An exposed phenylalanine sits on a loop of the target, a RelE family toxin of a type II toxin-antitoxin system from an unclassified Microbacterium. Beside it lie strands bearing hydrophobic side chains and several arginines. The binder is a 115-residue nanobody, numbered sequentially along its chain. All structures and outcomes here come from computational prediction of the interface, and none is measured.

Target sequence: MNWVTSFADSAWRDFDGLPPKIAQAIVEFTVHTLPENPLRMSKPLLEDFEGLQSARRGDYRVLFYLEEPNQLIVVRARHRRDAYRPPAPGMN

Starting nanobody: EVQLVESGGGLVQTGDSLRLSCAASGSVDDIIVRAWFRQAPGKQRELVARVLVGGSISYADFAKVRFTISRDTAKQTVYLQMSSLRPEDTAVYYCAVLLFDRAYWGQGTQVTVSS

This is the structural model for those sequences.
Amino acid sequence: MNWVTSFADSAWRDFDGLPPKIAQAIVEFTVHTLPENPLRMSKPLLEDFEGLQSARRGDYRVLFYLEEPNQLIVVRARHRRDAYRPPAPGMN
Amino acid sequence: EVQLVESGGGLVQTGDSLRLSCAASGSVDDIIVRAWFRQAPGKQRELVARVLVGGSISYADFAKVRFTISRDTAKQTVYLQMSSLRPEDTAVYYCAVLLFDRAYWGQGTQVTVSS
Repeated sequence: MNWVTSFADSAWRDFDGLPPKIAQAIVEFTVHTLPENPLRMSKPLLEDFEGLQSARRGDYRVLFYLEEPNQLIVVRARHRRDAYRPPAPGMN
Repeated sequence: EVQLVESGGGLVQTGDSLRLSCAASGSVDDIIVRAWFRQAPGKQRELVARVLVGGSISYADFAKVRFTISRDTAKQTVYLQMSSLRPEDTAVYYCAVLLFDRAYWGQGTQVTVSS
């Protein structure tokens, strides 16, 4: 269980768009906590796209996959996009 | 916000090769998965091959030996090279991409393999 975290370019671009303290918290989670038991701490993203996992850190979702022998690769980190404040009608 | 254009399908004979293409445009920098699926008449859609944004490639068991997925980053195009085609490979082949939790699908291209 010696998963080593790395970040795809897409994840780095996502971090650039986050508040610095949020980005720091997500990086710490993915580097120190998530590797301890990544499949227990996540769930499959979509059935059609097996292998991609989604883990939650606060209001953010972190997408990653595992690659042998021991790589944990973060590909996305974004707000859940859940509507905690719905947009005005017609702003779809 | 991604548009997909598939091409390369057709009628071929058992043992032939065929290359499918899928060109993507729009928000292509946000794509995290590019994939090929297929659906034979009366069957469920099934994954054929996919490539993740980190470069990792995965194949369905039936495709591991005979099919190859590849990409041309400059053209934002993903290919499926199919070799040693069999009648069982007859299906509509779909290109798909995943951005966040939203997938975009092409309209599909028919591949028909005759005996």

In the starting model, the target's loop phenylalanine, Phe49, is surrounded by the binder's Val33, Phe37, Leu98 and Ala103. Each trial is compared with the parent sequence, meaning the best design up to that point.

Following L98D, the nanobody is predicted to bind far more weakly. Leu98 in CDR3 rests against target Phe49 and Leu52, whereas the aspartate variant cannot be placed reliably. Burying a carboxylate among these nonpolar groups probably costs hydration with little in return.

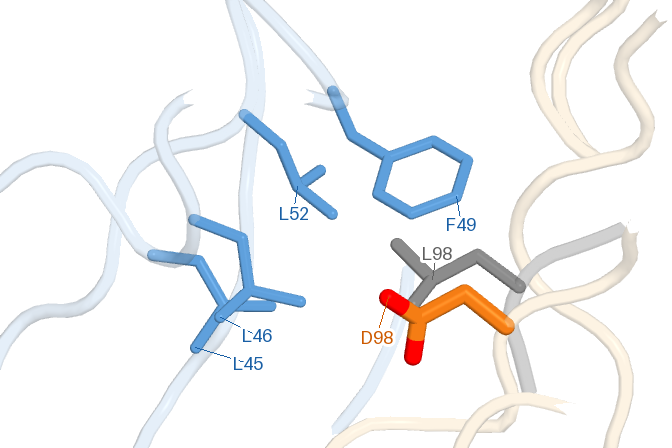
L98D beside target Leu45, Leu46, Phe49 and Leu52, with the old side chain gray, the new one orange and the target's residues blue. Throughout, dashed lines are the polar contacts of just the one model drawn; some don't hold up in repeat predictions, and the text doesn't count them.

With D29S/L52S, the parent sequence is expected to remain the better binder. Asp29 in CDR1 has a backbone hydrogen bond to target Arg13, and the binder's Leu52 in CDR2 lies against target Tyr65. The variant's position is uncertain, and the loss could reflect the missing charge, the reduced hydrophobic surface or both.

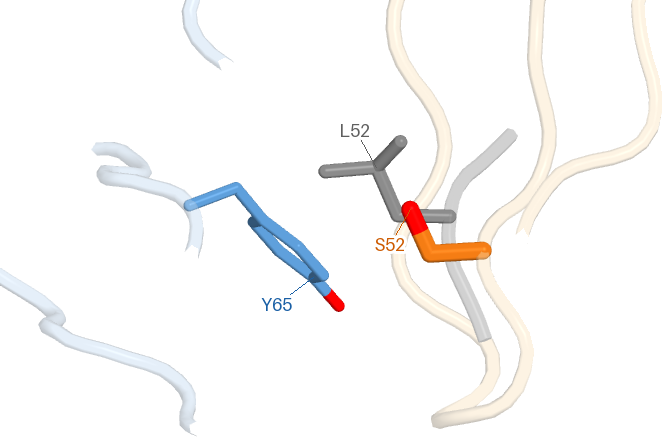
L52S beside target Tyr65.

D29E appears to have essentially no effect on predicted binding. The backbone hydrogen bond to target Arg13 gives way to a glancing contact, suggesting that this bond contributes little. The substitution is not kept.

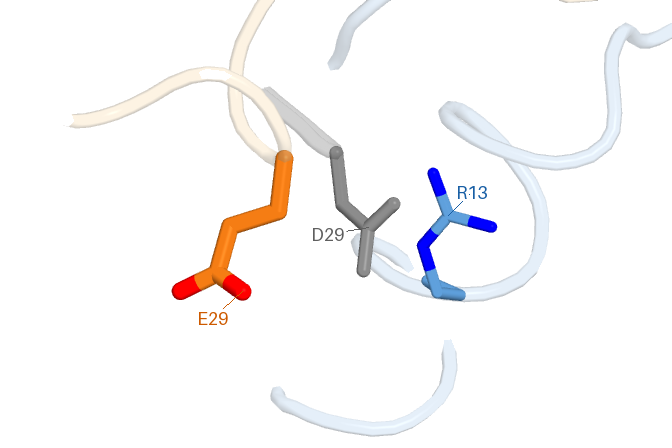
D29E beside target Arg13.

In the V33W/F100D variant, the modelled hold on the target is much weaker, and no dependable binding mode emerges. In the parent sequence, Val33 meets target Phe49, while Phe100 lies across target Leu63, Arg76 and Arg78. Tryptophan may crowd the first site, and aspartate, although opposite in charge to the arginines, cannot supply a ring's broad nonpolar face.

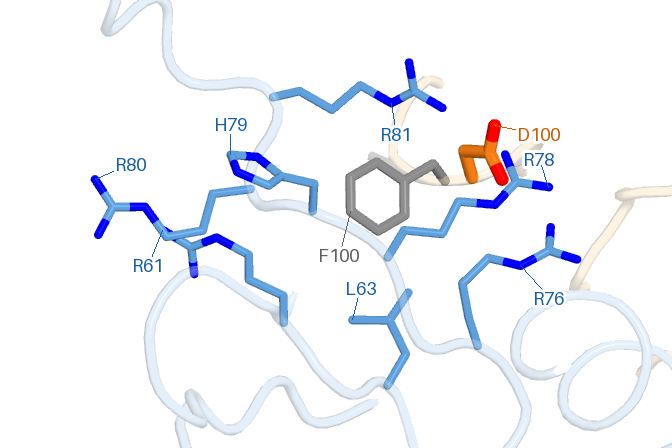
F100D, with the variant overlaid on the earlier design's pose, near target Arg61, Leu63, Arg76 and Arg78.

Judged against the parent sequence, V33P/G55D has a far looser predicted hold. Val33 touches target Phe49, Gly55 has no consistent partner, and the variant's placement is unresolved. Proline restricts the backbone and replacing glycine removes flexibility, so either could distort a binding loop.

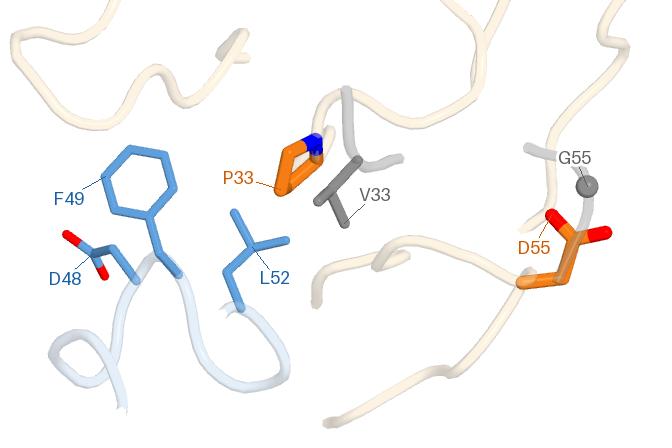
V33P/G55D, shown with target Asp48, Phe49 and Leu52.

Following D30E/R102K, binding is predicted to be stronger, and the variant becomes the parent sequence. Glu30 keeps the backbone hydrogen bond to target Arg76 and the salt bridge to Arg78, and adds a salt bridge to Arg76. Position 102 makes no regular contact with either side chain. Glutamate's longer reach is a plausible explanation, although the two substitutions are not separated.

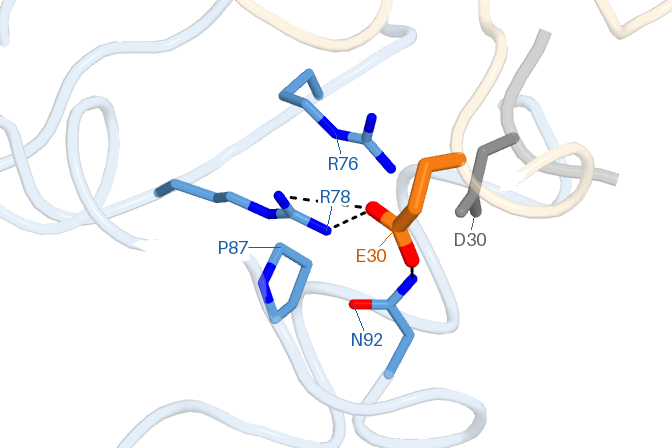
D30E beside target Arg76 and Arg78.

With E30D/S56H, the parent sequence is expected to be much the better binder. The shorter Asp30 loses the salt bridge to target Arg76, and the backbone of binder Leu99 loses its hydrogen bond to that arginine. His56 rests against target Tyr65 in place of serine's hydrogen bond to Glu67. Lost polar pairing at either site may contribute.

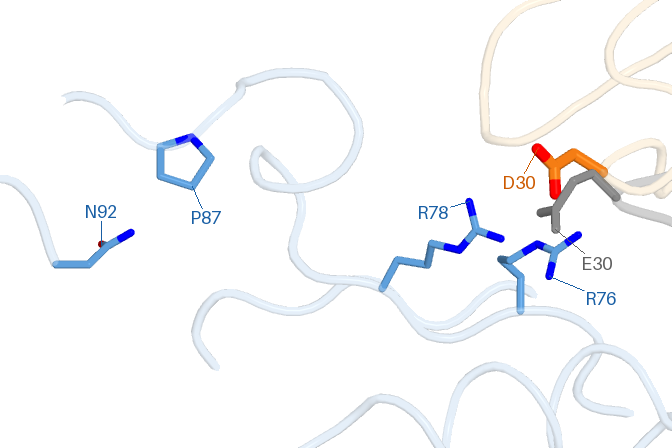
E30D beside target Arg76 and Arg78.

R50I/F100W appears to impair predicted binding severely, leaving no credible arrangement of the complex. The binder's Arg50 only grazes target Tyr65, while Phe100 fits among target Arg61, Leu63, Arg76 and Arg78. The larger indole may not fit there, but removing the CDR2 charge could also matter.

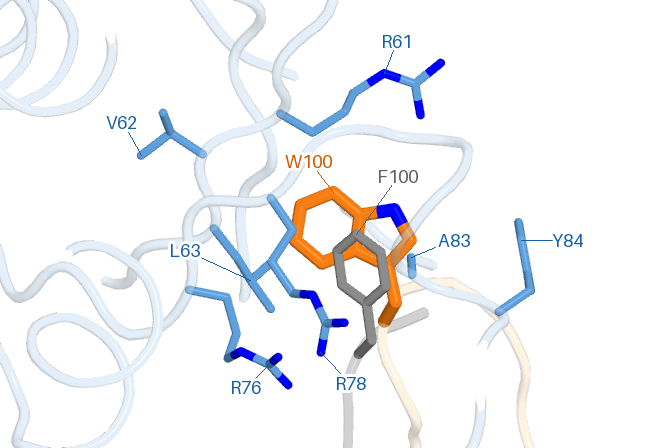
F100W among target Arg61, Leu63, Arg76 and Arg78.

In the E30D/L99E variant, the computed hold on the target is weaker. Asp30 retains its bonds to target Arg76 but no longer pairs with Arg78, again suggesting that aspartate spans the two less readily. Glu99 loses leucine's backbone hydrogen bond to Arg76, and its charge finds no lasting partner.

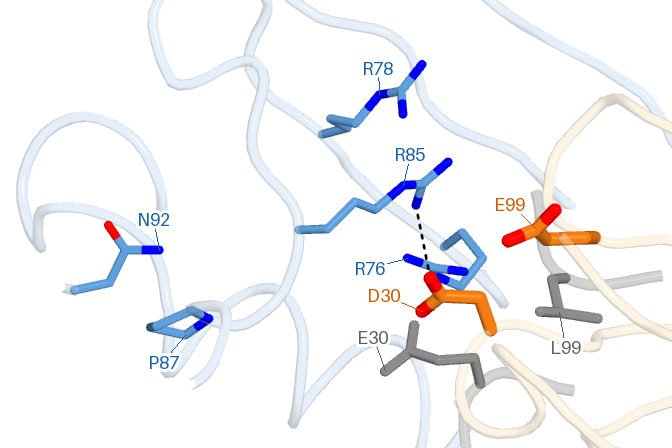
E30D/L99E near target Arg76 and Arg78.

Judged against the parent sequence, L98V has a firmer predicted hold and is carried forward. Leucine contacts target Phe49 and Leu52, whereas valine contacts Phe49 and Leu46 in this model. Together with L98D, this suggests that the position needs a nonpolar side chain and that a compact, branched one fits better.

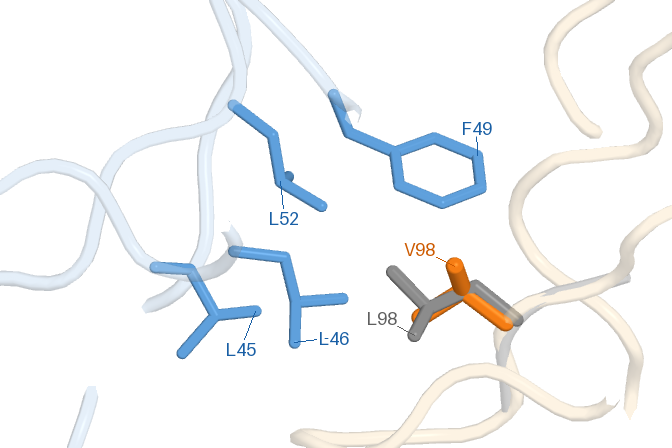
L98V beside target Leu45, Leu46, Phe49 and Leu52.

Following D29E/D101Y, predicted binding is about as strong as before, so the parent sequence stays. Asp29 by now forms salt bridges with target Arg76 and Arg78, which Glu29 exchanges for a backbone hydrogen bond to Arg13. Tyr101 replaces a salt bridge to target Arg61 with a hydrogen bond, keeps contact with Ala83 and reaches Leu45 and Tyr84, while binder Ile32 leaves Arg76. The added surface may offset the lost ion pairs.

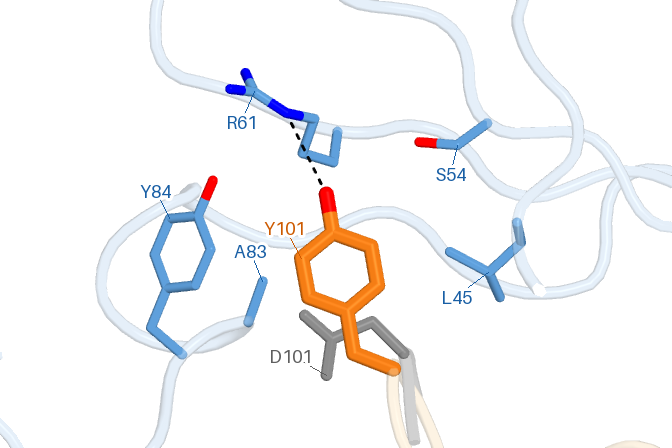
D101Y near target Leu45, Arg61, Ala83 and Tyr84.

With V33T, the parent sequence is expected to remain the stronger binder. Threonine keeps valine's contacts with target Phe49 and Tyr65 and adds a hydrogen bond to Tyr65, but binder Ile32 and Val53 lose touch with target Arg76 and Ser10, respectively. The new bond apparently does not repay these losses and the placement of a hydroxyl between aromatic rings.

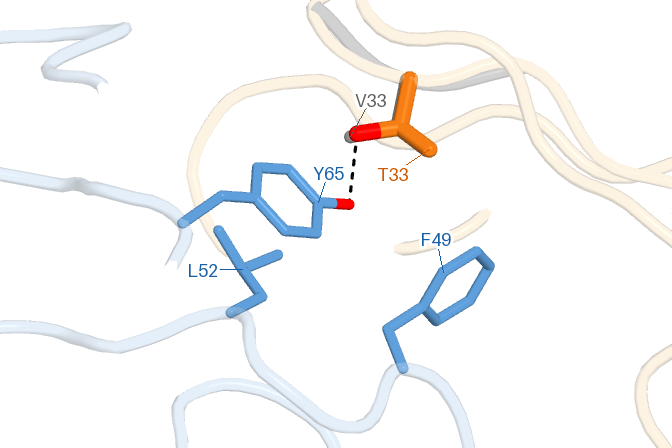
V33T beside target Phe49, Leu52 and Tyr65.

L52H/V98E appears to impair predicted binding greatly, and the complex cannot be modelled with confidence. The binder's Leu52 covers target Tyr65, and Val98 sits against target Leu46 and Phe49. Both sites become more polar, and an acid at position 98 echoes L98D, though histidine's share is unknown.

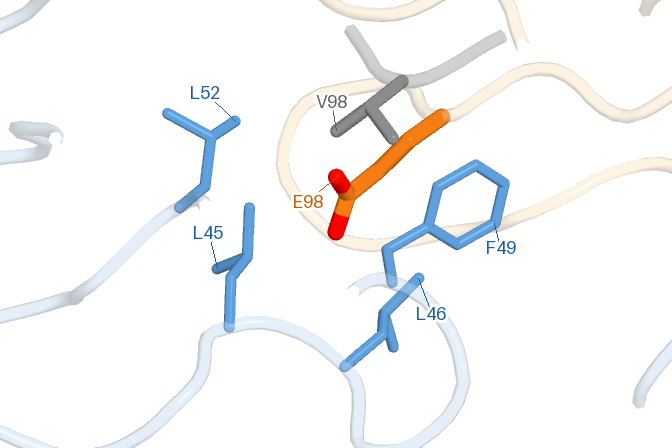
V98E beside target Leu45, Leu46, Phe49 and Leu52.

In the S58A variant, the modelled hold is essentially unchanged, and the substitution is not kept. Neither side chain at this CDR2 position engages the target consistently, so the hydroxyl seems dispensable.

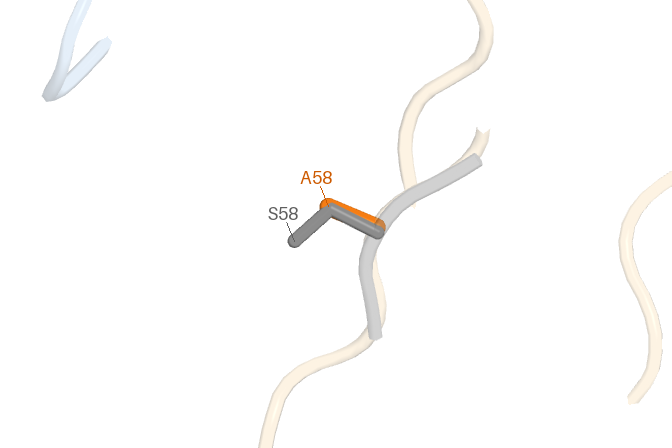
S58A, with no target residue close enough to be drawn.

Judged against the parent sequence, V33T/S56R has a looser predicted hold. Thr33 again hydrogen bonds to target Tyr65. Arg56 turns serine's hydrogen bond with target Glu67 into a salt bridge and reaches Ile73, while binder Phe100 loses contact with target Ala83. Since V33T alone also scores as a loss, arginine need not be harmful, but it provides no rescue.

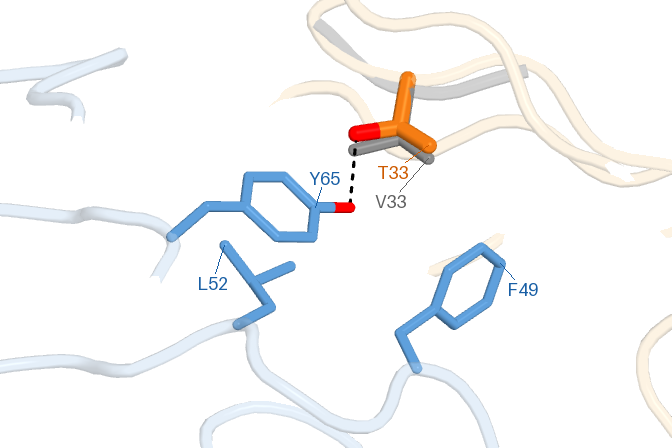
V33T beside target Phe49, Leu52 and Tyr65.

Following G54N/L99V, binding is predicted to be stronger, and the variant becomes the parent sequence. Asn54 reaches target Ala8, which glycine does not, and binder Val53 gains contact with target Val75. Val99 has no persistent contact, and the backbone hydrogen bonds from binder positions 99 and 30 to target Arg76 disappear. Broader CDR2 contact may outweigh those bonds, but neither substitution is tested alone.

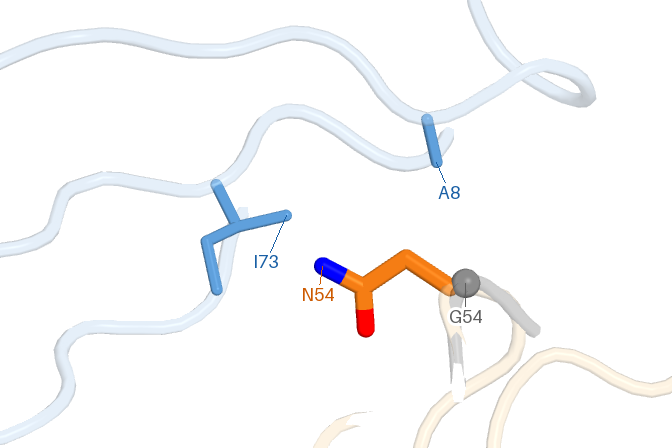
G54N near target Ala8 and Ile73.

With I32L/L52G, the parent sequence is expected to be by far the better binder. Leu32 keeps isoleucine's contact with target Arg76 but loses Val75 and forms a backbone hydrogen bond to Tyr65, which Gly52 scarcely reaches. The nanobody shifts: its Arg50 bonds to the backbone of target Glu50, its Asp29 loses the salt bridges to Arg76 and Arg78, and its Glu30 leaves Ser10. The original side chains may help seat it on the strands.

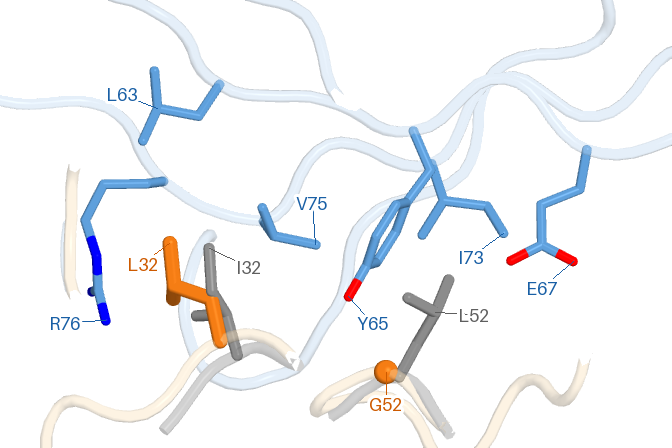
I32L/L52G near target Tyr65, Val75 and Arg76.

I32L/L52A appears to impair predicted binding sharply. Ala52 still touches target Tyr65, and Leu32 keeps Val75 but loses Arg76. The nanobody again moves, bringing its Asn54 against target Ile73. A methyl group at position 52 does not restore the fit, and the altered branching at position 32 may also be responsible.

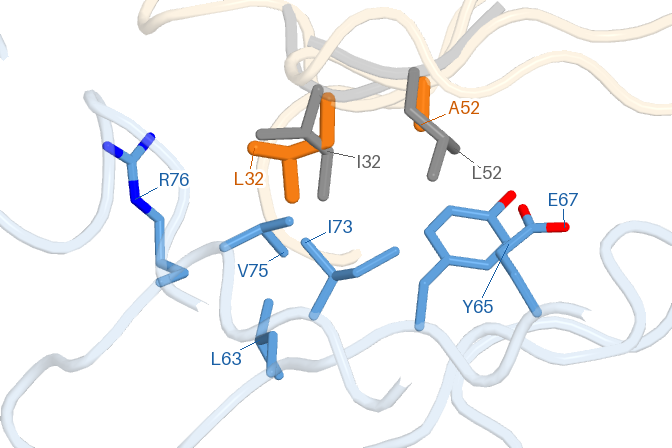
I32L/L52A near target Tyr65, Ile73, Val75 and Arg76.

The best design overall carries D30E/G54N/L98V/L99V/R102K. It is predicted to bind far better than the starting nanobody, with a confidently modelled interface.

Final nanobody: EVQLVESGGGLVQTGDSLRLSCAASGSVDEIIVRAWFRQAPGKQRELVARVLVNGSISYADFAKVRFTISRDTAKQTVYLQMSSLRPEDTAVYYCAVVVFDKAYWGQGTQVTVSS

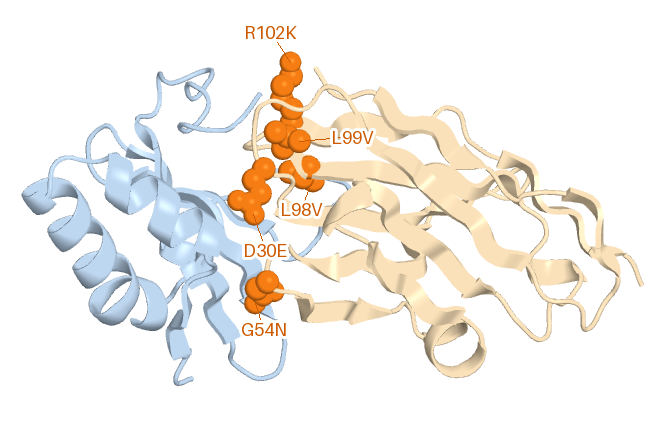
The final complex, with the target pale blue, the binder pale orange and the side chains that differ from the start as orange spheres.

The predictions favor a closely fitted nonpolar cover for target Phe49, built from binder Val33, Phe37, Val98 and Ala103. Single substitutions give the clearest evidence: position 98 prefers valine to leucine and rejects aspartate, and position 33 prefers valine to threonine. On the strands, the models favor keeping the binder's Ile32 against target Val75 and Arg76, its Leu52 against Tyr65, and its Phe100 across Leu63, Arg76 and Arg78, although these positions are only varied in pairs.

Around this core, the favored design offers complementary polar groups. Binder Asp29 pairs with target Arg76 and Arg78, Glu30 now with Arg13, and Asp101 with Arg61. Binder Arg45 meets target Asp48, Arg50 and Ser56 meet Glu67, and Val53 and Asn54 extend the contact to Val75 and Ala8. The predictions argue against charges or hydroxyls in the hydrophobic core and, less directly, against enlarging positions 33 and 100 or shrinking position 52. An extra hydrogen bond is not expected to compensate for a poorer nonpolar fit.